The starting design is a nanobody modelled against an Xcc1710-like domain-containing protein from Burkholderiales. It sits with all three CDR loops and part of its framework touching the target. Every structure and change in binding described here is computed from a predicted complex, not measured.

Target sequence: MKFQLDEPQGGNSISRHDARGVWVNGQPHTASVLVPWKGEVVAWPPSRFEELQPAHFEAIKALNPELVVFGSGARLRFPSPALWRGLVEARIGFEVMDLAAACRTYNVLASEGRNVLAALLIEG

Starting nanobody: EVQLVESGGGLVQPGGSLRLSCAASGVTFEVLSSGWFRQAPGKGREFVATHIKIGSLERTNYADSVKGRFTISRDNAGNSVYLQMNSLRAEDTAVYYCLFKILVGSGYGGYYDYWGQGTQVTVSS

Backbone model:
């Protein structure tokens, strides 16, 4: 693919987070989002931890990440392994942390050139 | 092939301590994270603790129920992970499983999860 006026967007950055949401590339998101290494931020349906289903994690496979960092909200909450089993079977890494840690981890890993996706649960 | 062996389980009184060990053997390229899960009879396997080391990132995480009582640590030389369990309670009774997440190959989604066979921890008077 030839890039002329547009730079590749393979360096998404999460610049800020608070109780209302996260800022990706300076844009606020107040509902749950998937932040791939490259490409547009994708709306993510679950709005509460208890709503998580395997289909939510299967949808991530279409974005082809190497590694998923799941931000479970204000507190670390580890989803049942059955929920992310499909990611493991596709050999996609899966790590769990609270939202703040997930944002920070995403930025570090993305800056090191990893194909990381942040799956950020924003309960609001 | 990677094989994991847990050890250090046993019978202990409430308030006591145990140290679990999980040693990996076999050919591995990179261990990115390791951790402990536990399963009580009739229940699902639940998260206890993880240690993550990916690139420059290093991080430990604990389930709320064990924070302040359990400490995860890792031996870089021996591909081993440990769980120091202090102030044990009856509800900590479970089979404890270690989990290693490794990366095979260079840079493409070749992450693999390896589970140990489990070690029994019983907390009772």
């Amino acid at each position: 693919m030839k890039f002329q006026l547009d730079e590749p967007q393979g360096g998404n950055s999460i610049s800020r987070h608070d109780a209302r949401g996260v800022w990706v590339n300076g844009q606020p998101h107040t509902a749950s989002v998937l932040v791939p290494w490259k490409g547009e931020v994708v709306a993510w349906p679950p709005s509460r931890f208890e709503e998580l289903q395997p289909a939510h994690f299967e949808a991530i496979k279409a974005l082809n990440p190497e590694l998923v960092v799941f931000g479970s909200g204000a507190r670390l909450r580890f989803p049942s392994p059955a929920l992310w089993r499909g990611l493991v079977e596709a050999r996609i890494g899966f790590e769990v942390m609270d939202l703040a840690a997930a944002c920070r981890t995403y930025n570090v890993l993305a800056s090191e050139g990893r194909n990381v996706l942040a799956a950020l649960l924003i309960e609001g | 092939e990677v094989q994991l062996v847990e050890s250090g389980g046993g019978l202990v009184q409430p308030g006591g301590s145990l140290r679990l060990s999980c040693a990996a053997s076999g050919v591995t390229f990179e261990v990115l994270s390791s951790g402990w899960f536990r399963q009580a009879p009739g229940k699902g396997r639940e998260f206890v603790a993880t240690h993550i080391k990916i690139g420059s990132l290093e991080r430990t995480n604990y389930a709320d129920s064990v924070k302040g009582r359990f400490t995860i640590s890792r031996d870089n030389a021996g591909n081993s992970v440990y769980l120091q369990m202090n102030s044990l309670r009856a509800e900590d009774t479970a089979v404890y499983y270690c989990l290693f997440k490794i990366l095979v190959g260079s840079g493409y989604g070749g992450y693999y999860d390896y589970w140990g066979q489990g070690t029994q921890v019983t907390v009772s008077s």

Residues are numbered sequentially along each chain, not by an antibody scheme. The binder's S33, I52 and I54 gather around target E95, while its framework residues F37 and F47 cover target F78. In CDR3, Y111 lies across target E66, L67, I92 and G93 and shares a backbone hydrogen bond with target R91.

The variant D113K is predicted to bind far worse than the start. The binder's aspartate rests against target V88, and with lysine the complex has no reliable arrangement. The reversed charge or longer chain may be responsible, but that contact alone does not explain the loss.

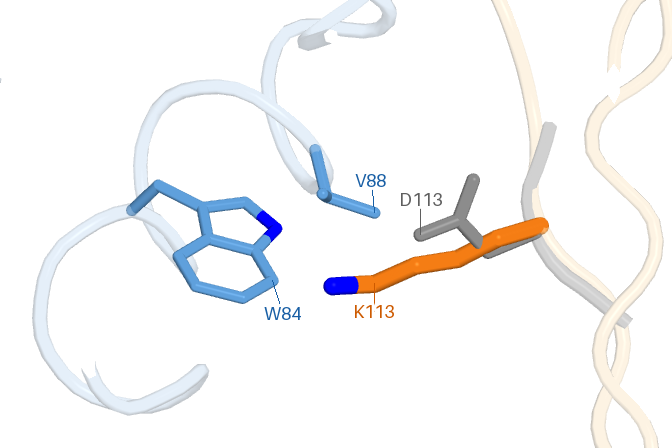
D113K laid onto the earlier pose near target W84 and V88, with the old side chain gray, the new one orange and the target blue. Throughout, dashed lines are the polar contacts of just the one model drawn; the text follows the consensus of the predictions, so the two can differ.

With Y111M, the modelled interaction gets much weaker, and the nanobody cannot be placed with confidence. A flexible methionine probably cannot replace the broad ring that covers target E66, L67, I92 and G93.

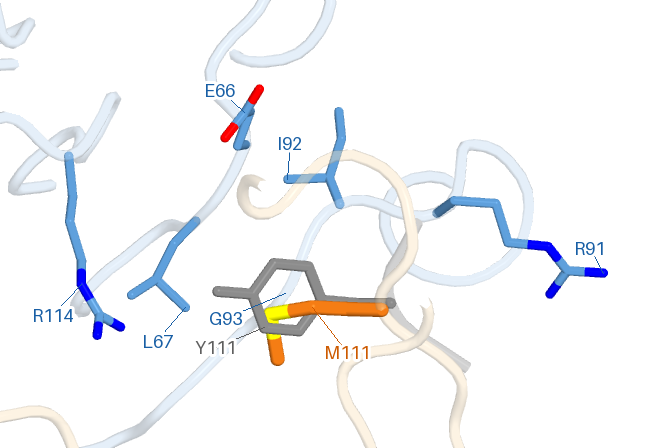
Y111M beside target E66, L67, I92 and G93.

Y111F is a poorer predicted binder than the start. Phenylalanine keeps the same packing partners and the backbone bond to target R91, although binder R59 loses contact with target M97. The loss is milder than with methionine, suggesting that the ring does much of the work and the hydroxyl adds something these contacts do not reveal.

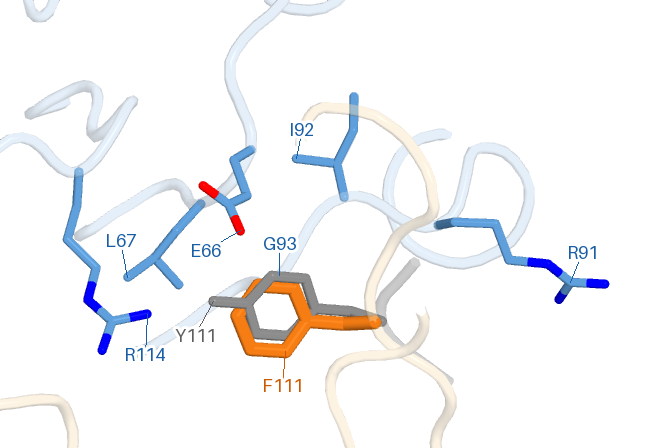
Y111F among target E66, L67, R91, I92 and G93.

The CDR2 swap L57Y improves predicted binding and becomes the current lead. Leucine touches target T105, whereas tyrosine lies against target M97 and A101, a nonpolar patch that plausibly suits a ring. Elsewhere, binder W115 gains contact with target P81, binder I54 leaves target R114, and binder S56 loses its hydrogen bonds to target E112. The new packing appears to outweigh these losses.

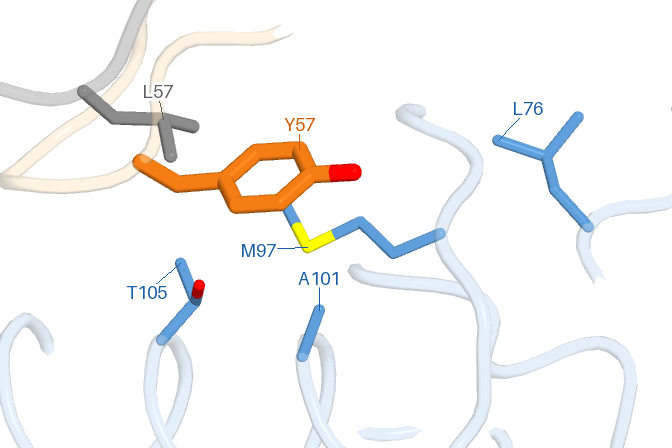
L57Y near target M97, A101 and T105, with the old binder laid onto the new pose.

Adding S33R to this lead sharply reduces predicted binding. The small CDR1 serine hydrogen-bonds to target E95, while arginine yields no dependable model of the complex. Although arginine can pair with glutamate, it is probably too long for a gap that serine already spans.

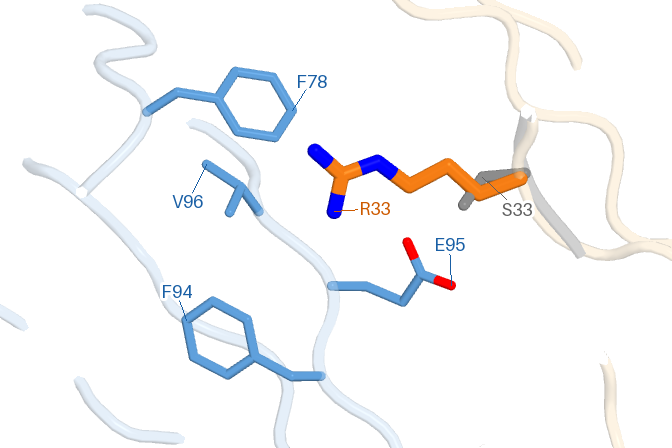
S33R laid onto the earlier pose beside target F78, F94, E95 and V96.

K101R, in CDR3, makes the modelled interaction far weaker. In the current lead, the lysine donates a hydrogen bond to the backbone of target F94. Arginine keeps the charge but leaves the binder's placement uncertain, so the site seems to depend on lysine's reach or its compact tip.

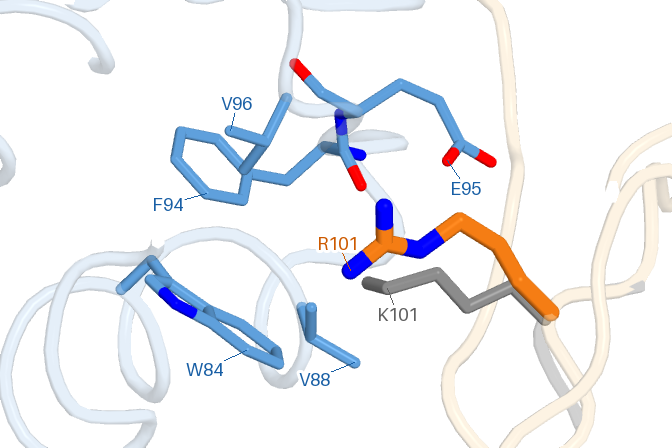
K101R laid onto the earlier pose near target W84, V88 and F94.

On the L57Y background, Y111M is predicted to bind much worse. Here the tyrosine covers target E66, L67 and G93 and hydrogen-bonds to target R114. Methionine retains target L67 and G93 and reaches E95, but gives up E66 and the hydrogen bond. A new contact between binder Y108 and target R114 apparently cannot compensate.

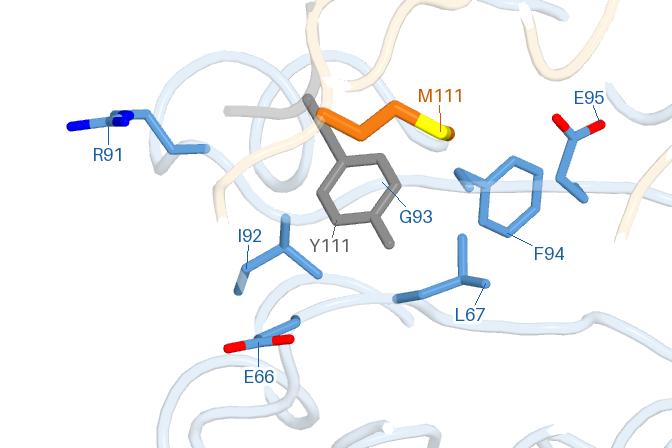
Y111M with target E66, L67, G93 and E95.

The CDR2 variant I54W is a far poorer predicted binder than the current lead. Isoleucine sits against target L67 and L109; tryptophan keeps both and adds target V69 and E95. Meanwhile, binder Y57 loses target A101. The bulky ring may therefore gain its contacts at the expense of the surrounding loop's fit.

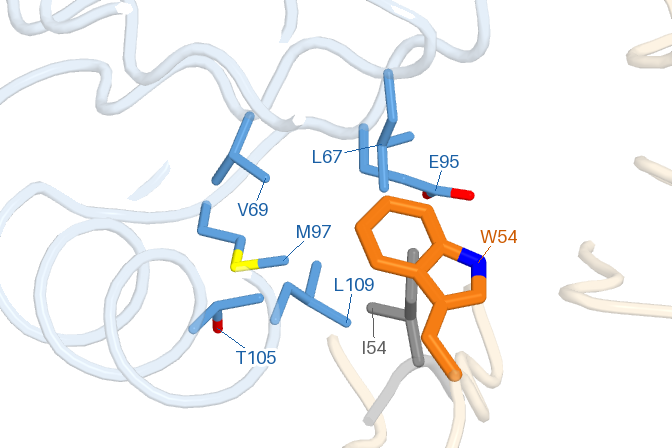
I54W among target L67, V69, E95 and L109.

When D113K is combined with L57Y, predicted binding is greatly reduced. The contact with target V88 gives way to a salt bridge with target D6, and the nanobody docks differently. This ion pair belongs to another arrangement, so it does not add to the lead's interface.

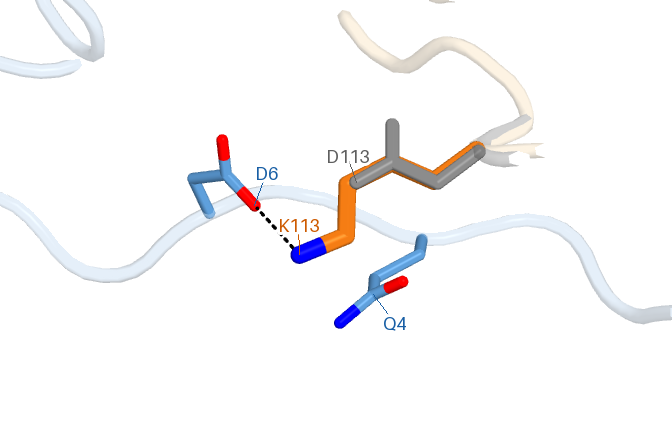
D113K near target Q4 and D6, with the old binder laid onto the new pose.

With R59Y, the modelled interaction gets much weaker. The CDR2 arginine has no persistent partner in the current lead, and tyrosine settles on target M97 and A101, the patch used by binder Y57. The nanobody shifts: its Y57 leaves target M97 for T105 and V108, and its E30 forms a salt bridge with target R114. Binder F37 and T50 lose target P81 and F78, respectively. The two tyrosines seem to compete for one site, disturbing packing farther away.

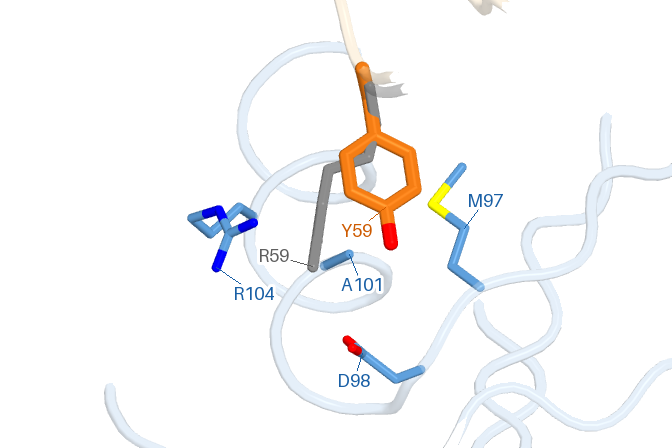
R59Y beside target M97, A101 and R104, with the old binder laid onto the new pose.

G55L is predicted to bind far worse than the current lead. Glycine only grazes target L109, whereas leucine meets target V108, L109 and E112. Its binder neighbour I54 trades target L67 for E95. A side chain here may push CDR2 out of position or restrict a turn that glycine allows.

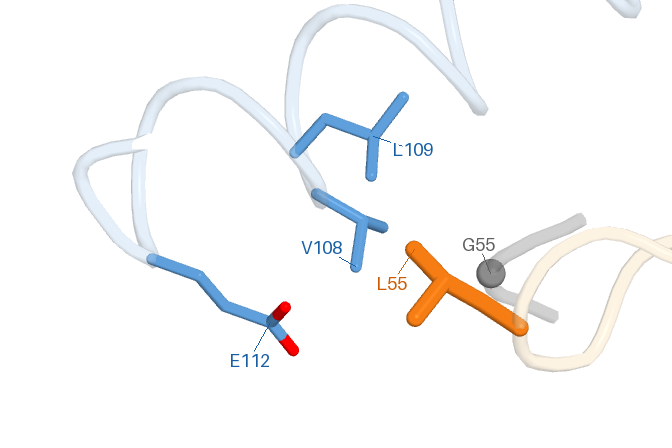
G55L against target V108, L109 and E112.

Predicted binding drops steeply with Y111S, and no convincing docking emerges. Serine keeps a hydroxyl, but is presumably too short to reach target R114 or cover target E66, L67 and G93 as tyrosine does.

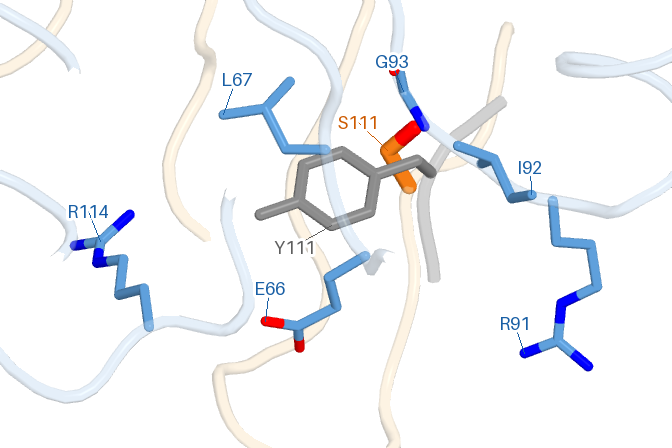
Y111S near target E66, L67, G93 and R114.

I54L is a better predicted binder and joins L57Y in the current lead. Leucine preserves isoleucine's contacts with target L67 and L109 and adds target E95 and T105. The two side chains are the same size, so moving the branch point probably improves the fit without the crowding that tryptophan may cause.

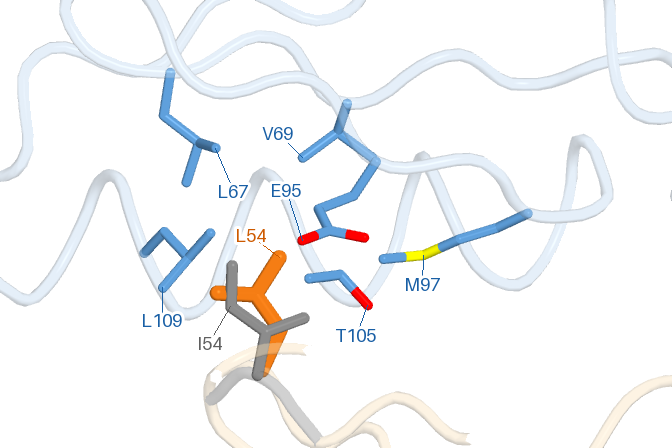
I54L among target L67, E95, T105 and L109.

In the I54L/L57Y lead, Y111L makes the modelled interaction far weaker and leaves the docking unresolved. Leucine cannot form tyrosine's hydrogen bond to target R114 and has no flat face to lay over target E66, L67 and G93. Hydrophobicity alone seems insufficient here.

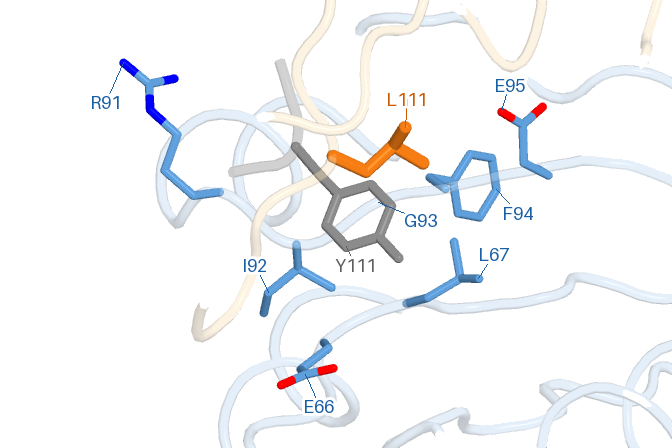
Y111L laid onto the earlier pose near target E66, L67 and G93.

D113W greatly reduces predicted binding relative to the current lead. Aspartate touches target V88, and although tryptophan might seem a natural partner for valine, it gives no trustworthy model of the complex. Both tryptophan and lysine add bulk and remove a negative charge, so either change could account for the losses at this position.

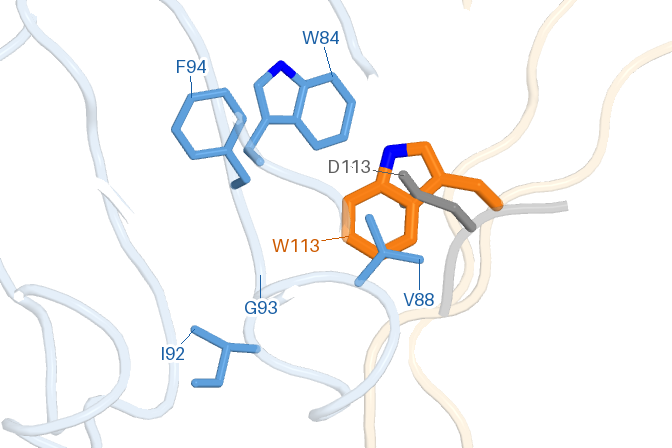
D113W beside target W84, V88, I92 and F94.

The best design overall is I54L/L57Y. It is predicted to bind far better than the start, and its interface is modelled with confidence.

Final nanobody: EVQLVESGGGLVQPGGSLRLSCAASGVTFEVLSSGWFRQAPGKGREFVATHIKLGSYERTNYADSVKGRFTISRDNAGNSVYLQMNSLRAEDTAVYYCLFKILVGSGYGGYYDYWGQGTQVTVSS

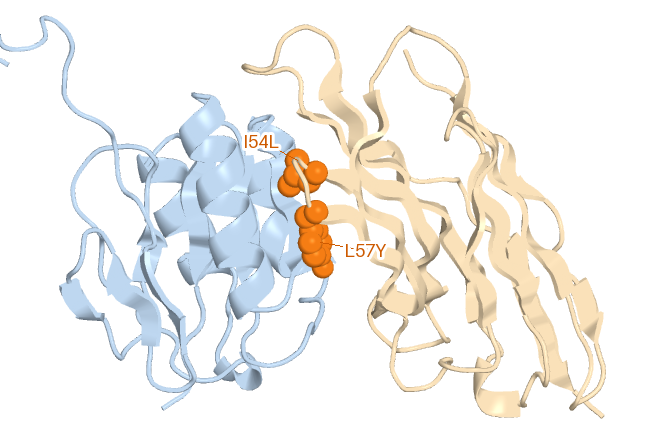
The whole final complex, with the target pale blue, the binder pale orange and the I54L/L57Y side chains as orange spheres.

The predictions favor a binder whose CDR2 fits the target's nonpolar patches closely: leucine at 54 between target L67, T105 and L109, glycine at 55, and tyrosine at 57 on target M97 and A101. In CDR3 they favor tyrosine at 111, offering both a ring for target E66, L67 and G93 and a hydrogen bond to target R114. They also favor keeping serine at 33 for target E95, lysine at 101 for the backbone of target F94, and aspartate at 113 beside target V88. The binder's aromatic F37, F47 and W115 cover the region of target F78, P81 and W84, although no swap tests them.

The changes to avoid, by these predictions, are added bulk at binder positions 33, 54, 55, 101 and 113, a competing ring at 59, and loss of the ring or hydroxyl at 111. New contacts alone are a poor guide, since several swaps gain them while displacing a neighbour and weakening the modelled interaction.